Side chains at the interface between a nanobody and a Rieske domain-containing protein

The surface this nanobody covers lies on a Rieske domain-containing protein from Bacillaceae. It takes in the target's N-terminal tail and first strand, a nearby leucine-rich turn that carries a lysine, and a few hydrophobic and acidic residues toward the C-terminus. All structures and outcomes described here are computed predictions, and none has been tested by experiment.

Target sequence: MPVQAVKINLGKVRDFTKGTGTKVDLLKLSIAVFRLSDGTFRAIHNRCPRGEELVNGVVLKEYLFCEYHDCEIHLSNGKVEAGNEVVETFLVEVDKGFVYLTLE

Starting nanobody: EVQLLESGGGLVQPGGSLRLSCAASGFTFSDYDMSWVRQAPGKGPEWVSGIIASTGATYYADSVKGRFTISRDNSKNTLYLQMNSLRAEDTAVYYCARLLVRGGKLTIDYRGQGTLVTVSS

Residues are numbered sequentially along each chain, without an antibody numbering scheme. At the start, the binder's framework residues Pro45 and Trp47 form backbone hydrogen bonds with target Lys7. CDR1 and CDR2 face target Leu27 and Lys28, while CDR3 reaches target residues including Val6, Leu29, Glu88 and Leu103. Each mutant is made from, and compared with, the best design so far, which we call the working design.

The predicted outcome of Ile108Phe, in CDR3, is improved engagement of the target. Isoleucine rests against target Val6, whereas phenylalanine also reaches target Val3 and Leu103 and forms a backbone hydrogen bond with Val3. The larger ring probably fills this hydrophobic patch more completely. This mutant becomes the working design.

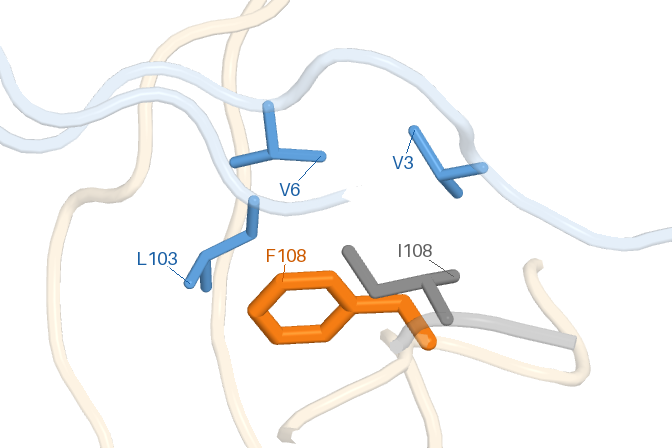
Ile108Phe, with the old side chain in gray, the new one in orange, and target Val3, Val6 and Leu103 in blue. In every panel, a dashed line is a polar contact in that particular model; only those that persist from model to model count as bonds in the text.

When Tyr110Arg is applied in CDR3, contact with the target should weaken greatly. Tyrosine only grazes target Met1 and Pro2. Arginine gains a hydrogen bond to target Gln4, while binder Pro45 loses its contact with target Val6. These small shifts do not explain so large a loss. Tyr110 stays.

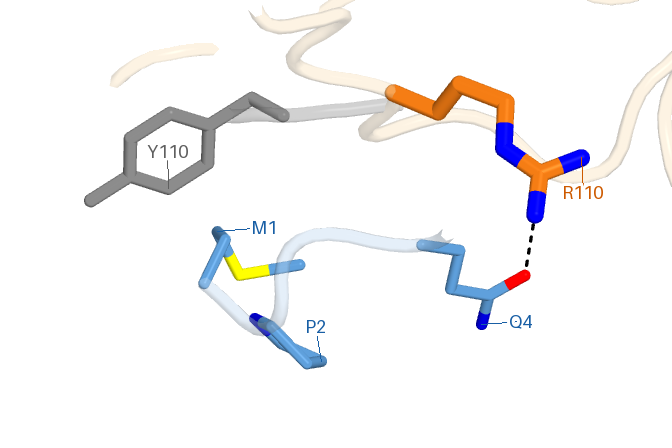
Tyr110Arg beside target Met1, Pro2 and Gln4.

The mutant combining Ile52Asp and Ser54Asp in CDR2 with Lys105Arg in CDR3 is predicted to bind more avidly than the working design. Position 52 trades packing against target Leu27 and Lys28 for a salt bridge to Lys28, and position 54, previously without a stable partner, pairs with the same lysine. Arg105 forms a salt bridge with target Glu88, which Lys105 hardly reaches in the working design. Better charge pairing is a plausible cause, though no single mutation can take the credit. All three are carried forward.

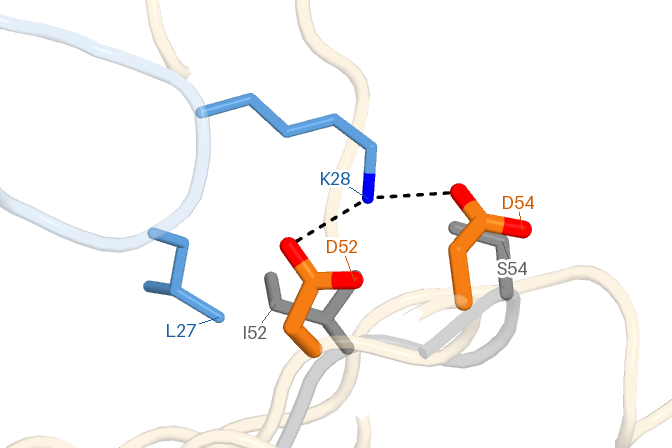
Ile52Asp and Ser54Asp with target Leu27 and Lys28.

For Leu106Glu in CDR3, the computed outcome is a loss of engagement. Leucine sits among target Leu26, Leu29 and Leu103. Glutamate still touches the latter two, but it brings a negative charge into greasy surroundings and close to target Glu88. Both the cost of shedding water and the repulsion probably count against it, and the leucine is retained.

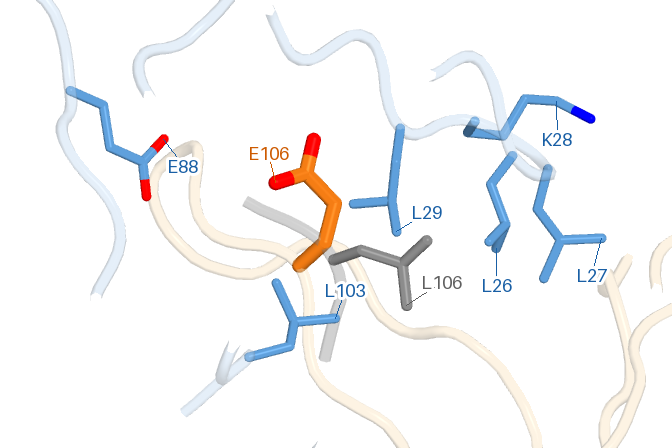
Leu106Glu among target Leu26, Leu29, Glu88 and Leu103.

When Ser35Leu, Ile51Phe and Gly104Val are applied together, one in each CDR, binding is expected to weaken sharply. Leu35 meets target Leu27 where serine has no lasting contact, and position 51 only brushes Leu27 before and after. Val104 settles against target Leu29, His45 and Glu88, which glycine merely skims. Meanwhile binder Val37, Pro45 and Asp62 lose contacts with the target's tail and first strand. The added bulk may displace the framework, but we cannot tell which mutation is responsible. None is kept.

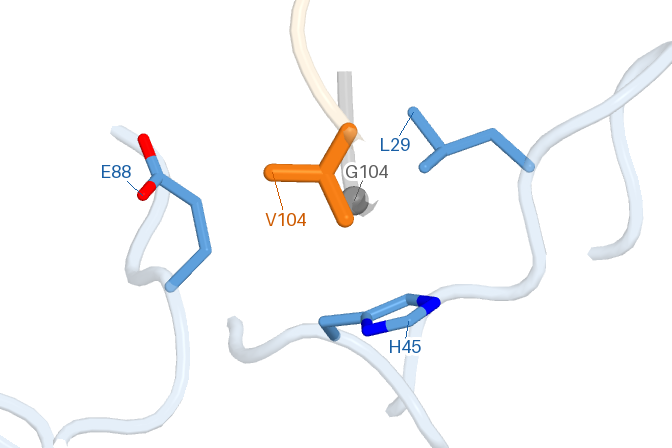
Gly104Val with target Leu29, His45 and Glu88.

The Tyr110Ile mutant is predicted to bind less avidly than the working design. Like tyrosine, isoleucine scarcely touches the target's N-terminus. The losses appear elsewhere, as binder Pro45 leaves target Val3 and Val6 for Gln4, and binder Asp62 no longer rests on target Asn9. The effect may therefore be indirect, and the mutation is dropped.

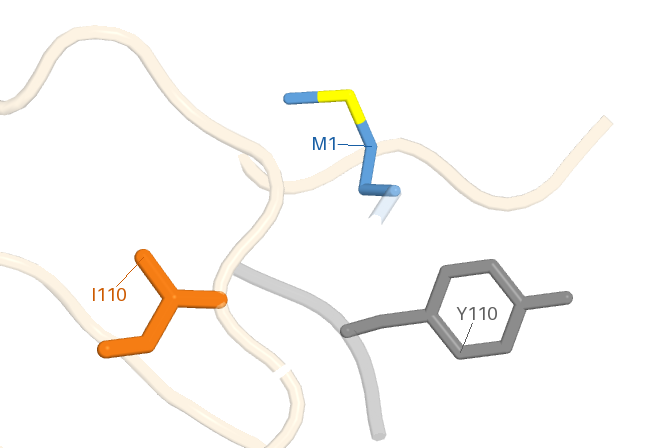
Tyr110Ile near target Met1.

The modelled outcome of Tyr110Phe is a loss of engagement. Without its hydroxyl, the ring lies against target Met1 and Val6, but other CDR3 contacts disappear: Val101 with target Lys28, Leu106 with target Leu103, and the backbone hydrogen bond from Phe108 to target Val3. Since arginine, isoleucine and phenylalanine all fall short, tyrosine may help position the loop despite touching so little of the target. It remains in place.

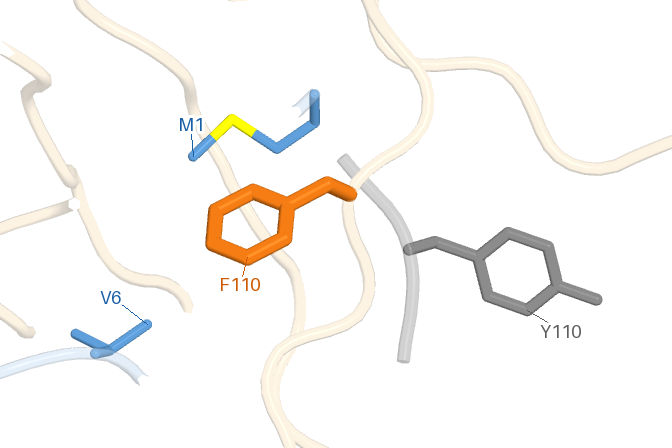
Tyr110Phe with target Met1 and Val6.

When Arg105Glu is applied, contact with the target should weaken. Reversing the charge removes the salt bridge to target Glu88 and leaves this side chain without a steady partner. An acid is presumably a poor neighbour for another acid, so the working design keeps its arginine.

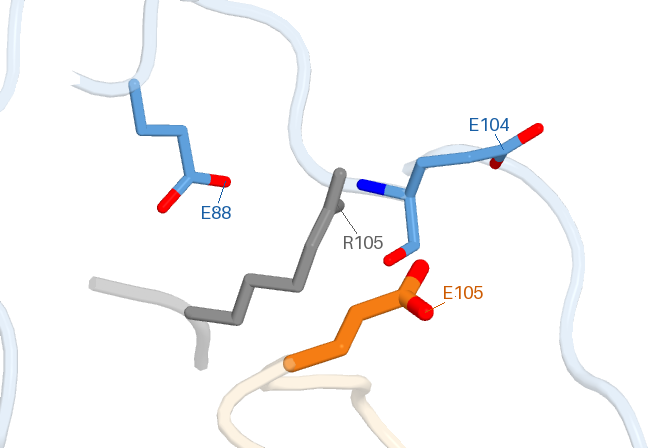
Arg105Glu with target Glu88 and Glu104.

The CDR3 mutant Thr107Glu is expected to bind far less avidly than the working design. Threonine lightly touches target Glu104, whereas glutamate lies against target Val3, and the adjacent binder Leu106 loses target Leu103. The new carboxylate may be avoiding Glu104 and disturbing the loop as it does so. Thr107 is retained.

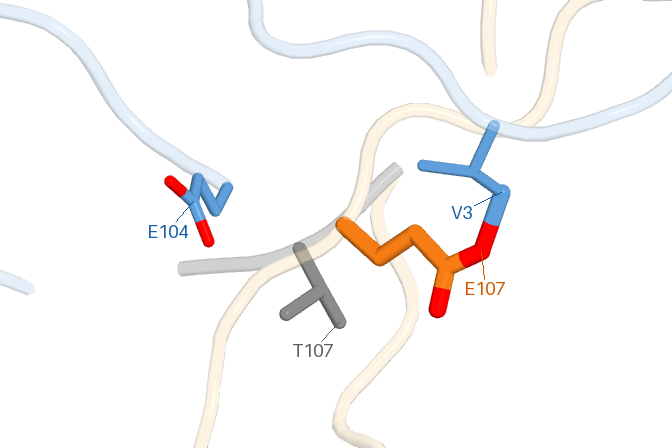
Thr107Glu with target Val3 and Glu104.

For Ser35Lys in CDR1, the predicted outcome is a large loss. Serine makes no consistent contact with the target, and the mutant cannot be placed on the target with confidence, so there are no new contacts to interpret. A long, charged side chain may simply not fit beside the target's leucines. The mutant is set aside.

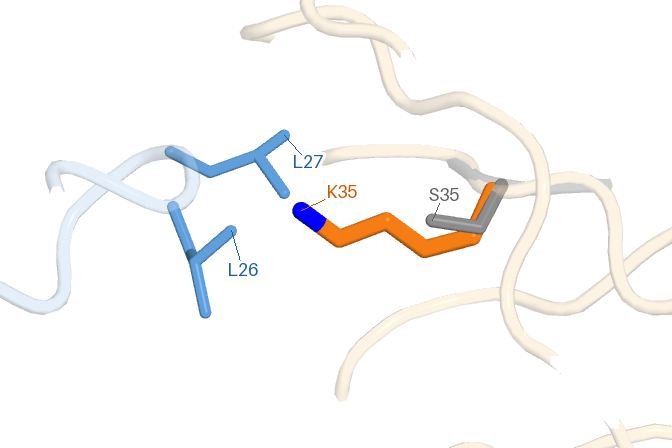
Ser35Lys, laid onto the working design's pose, with target Leu26 and Leu27.

With Asp54Arg in CDR2, binding is predicted to weaken. The salt bridge to target Lys28 disappears, arginine finds no stable contact in its place, and the other contacts are unchanged. This single mutation supports the idea that the acid at position 54 contributes in its own right. Asp54 stays.

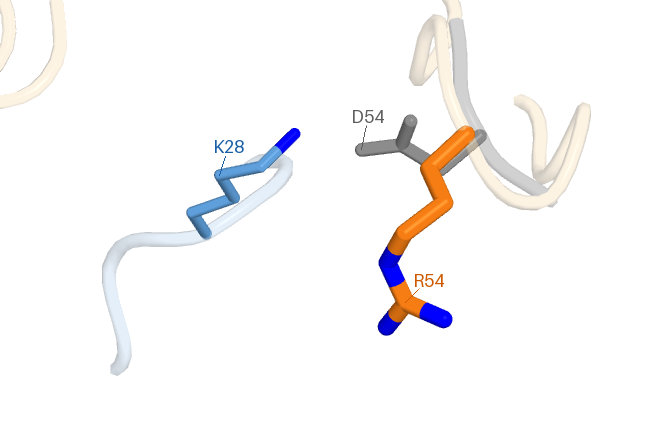
Asp54Arg beside target Lys28.

The Arg105His mutant is expected to bind about as well as the working design. Histidine leans on target Glu88 without forming arginine's salt bridge. That bridge thus seems dispensable when the side chain keeps some contact with Glu88, which glutamate at this position fails to do. With no gain, the working design is unchanged.

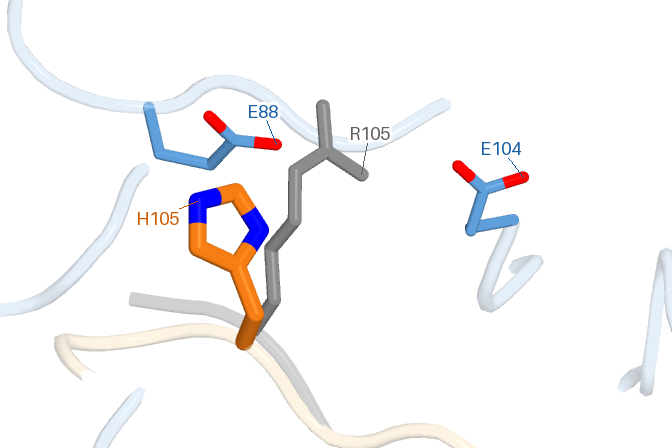
Arg105His with target Glu88 and Glu104.

The computed outcome of Asp52Tyr in CDR2 is a large loss of engagement. Tyrosine lies against target Leu27 and Lys28 and hydrogen-bonds to their backbone, but it gives up the salt bridge to Lys28. Binder Asp33 also loses target Leu27, and binder Pro45 slips off target Val3 and Val6. The new contacts apparently cannot repay the lost charge pairing and the shift in fit, so Asp52 is kept.

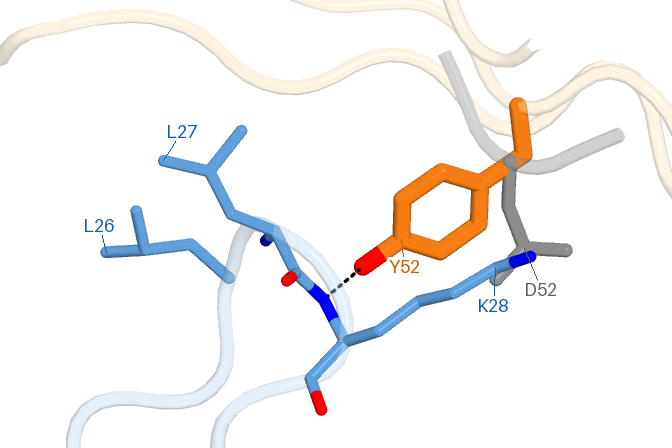
Asp52Tyr with target Leu26, Leu27 and Lys28.

When Phe108Tyr is applied, contact with the target should weaken greatly. Tyrosine keeps target Val6 but loses Val3 and Leu103, along with the backbone hydrogen bond to Val3. The only chemical difference is a hydroxyl, which this nonpolar patch probably cannot accommodate. Phenylalanine remains.

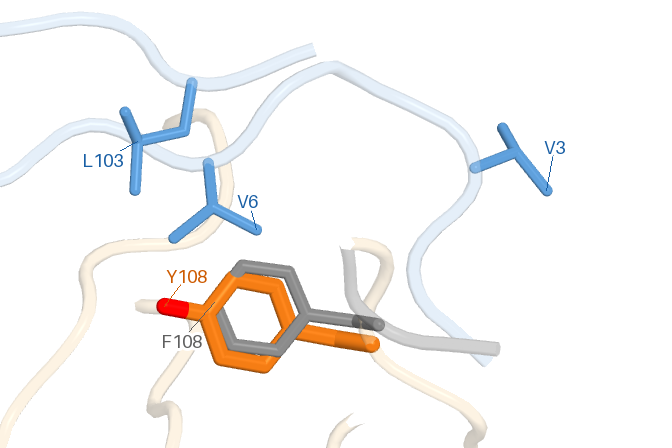
Phe108Tyr with target Val3, Val6 and Leu103.

The CDR2 mutant Gly50Tyr is predicted to bind much less avidly than the working design. Glycine is only just in reach of target Leu27. Tyrosine presses against it, but binder Asp33 and Tyr59 lose their own contacts with that leucine. The ring seems to crowd out its neighbours, and the mutation is not adopted.

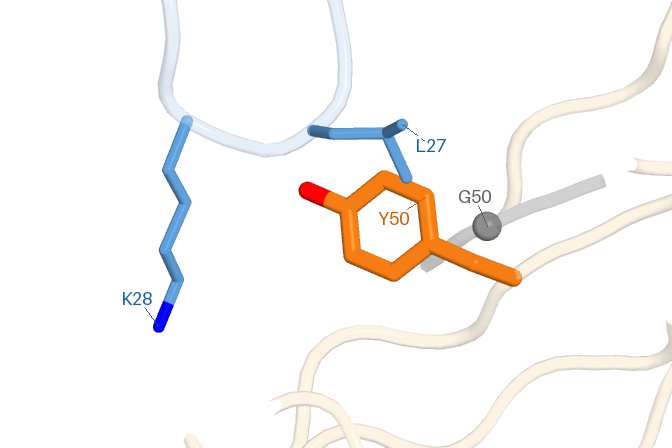
Gly50Tyr with target Leu27 and Lys28.

For Asp33Asn in CDR1 together with Gly104His and Phe108Ile in CDR3, the modelled outcome is a loss. Asn33 still touches target Leu27 but lacks the salt bridge to Lys28. His104 gains contact with target His45 and a hydrogen bond to Glu88, while Ile108 loses target Val3 and Leu103 and only grazes Val6. The earlier comparison at position 108 suggests that isoleucine accounts for part of the loss, but the effects are not separated here. The working design stands.

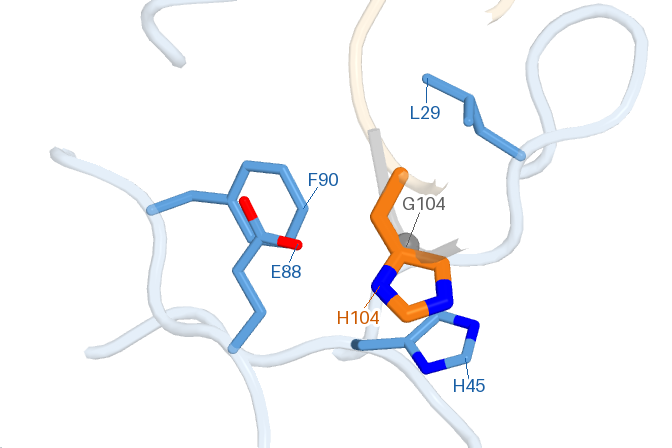
Gly104His with target Leu29, His45, Glu88 and Phe90.

When Gly104Trp is applied, predicted binding persists about unchanged. Glycine skims target Leu29, His45, Glu88 and Phe90, and tryptophan, for all its size, only brushes Leu29. It probably points away from the interface, so bulk here need not be harmful in itself. Glycine is retained.

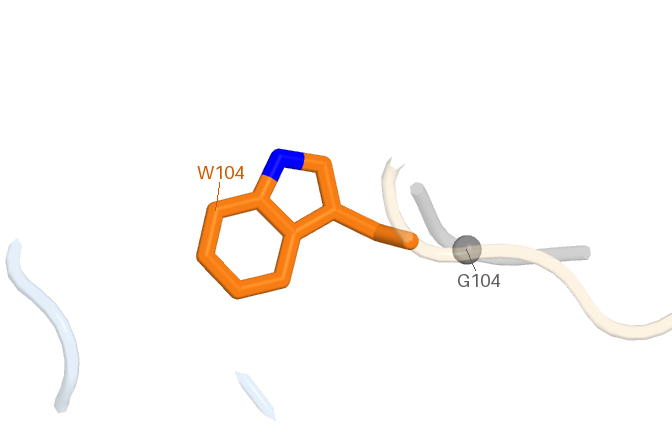
Gly104Trp, with the old binder laid onto the new pose and no target residue close enough to be drawn.

The CDR3 mutant Leu99Val is predicted to bind more avidly than the working design. Both side chains rest on target Leu27, so the contacts do not explain the gain. The shorter, beta-branched valine may fit more easily or steady the base of the loop. The mutation is kept.

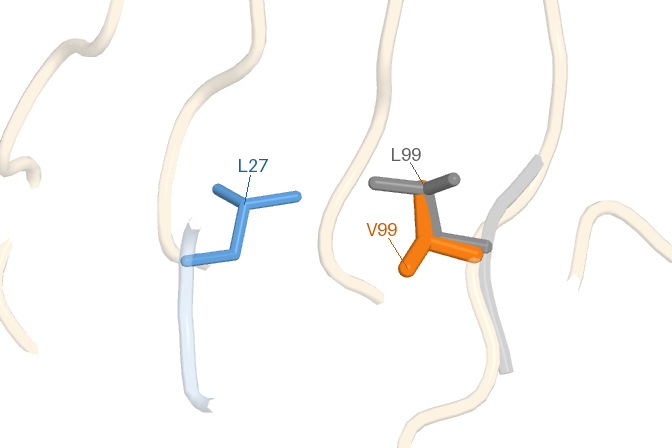
Leu99Val beside target Leu27.

The best design overall carries Ile52Asp, Ser54Asp, Leu99Val, Lys105Arg and Ile108Phe. It is predicted to engage the target far better than the starting nanobody, and its interface is modelled with confidence.

Final nanobody: EVQLLESGGGLVQPGGSLRLSCAASGFTFSDYDMSWVRQAPGKGPEWVSGIDADTGATYYADSVKGRFTISRDNSKNTLYLQMNSLRAEDTAVYYCARVLVRGGRLTFDYRGQGTLVTVSS

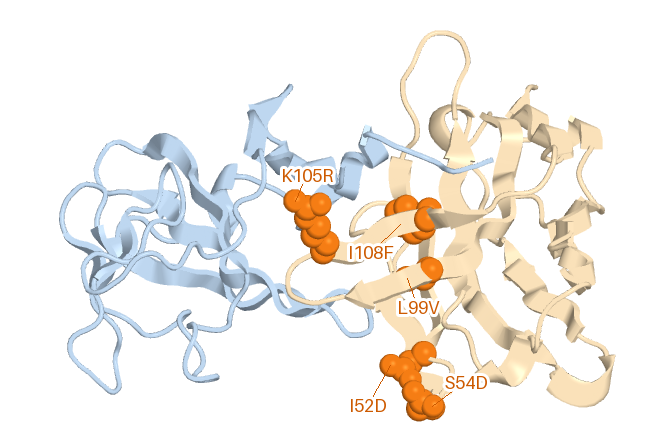
The whole final complex, with the target in pale blue, the binder in pale orange, and the side chains that differ from the start as orange spheres.

The predictions favor a binder that pairs its backbone with the target's tail and first strand, here through Pro45, Trp47, Asp62, Phe108 and Arg111. They favor nonpolar side chains matched in size to the hydrophobic surface: Phe108 against target Val3, Val6 and Leu103, Leu106 among the target's leucines, and Val99 on target Leu27. Target Lys28 is best met by acids at binder positions 33, 52 and 54, while target Glu88 accepts arginine or histidine at binder position 105.

The predictions disfavor acids at binder positions 105 to 107, a positive charge at 54, and tyrosine at 52 or 108. They also favor keeping binder Ser35 and Gly50 small and leaving Tyr110 in place, although these residues hardly touch the target. Across this surface, a new local contact tends to be a poor bargain when established contacts elsewhere are lost with it.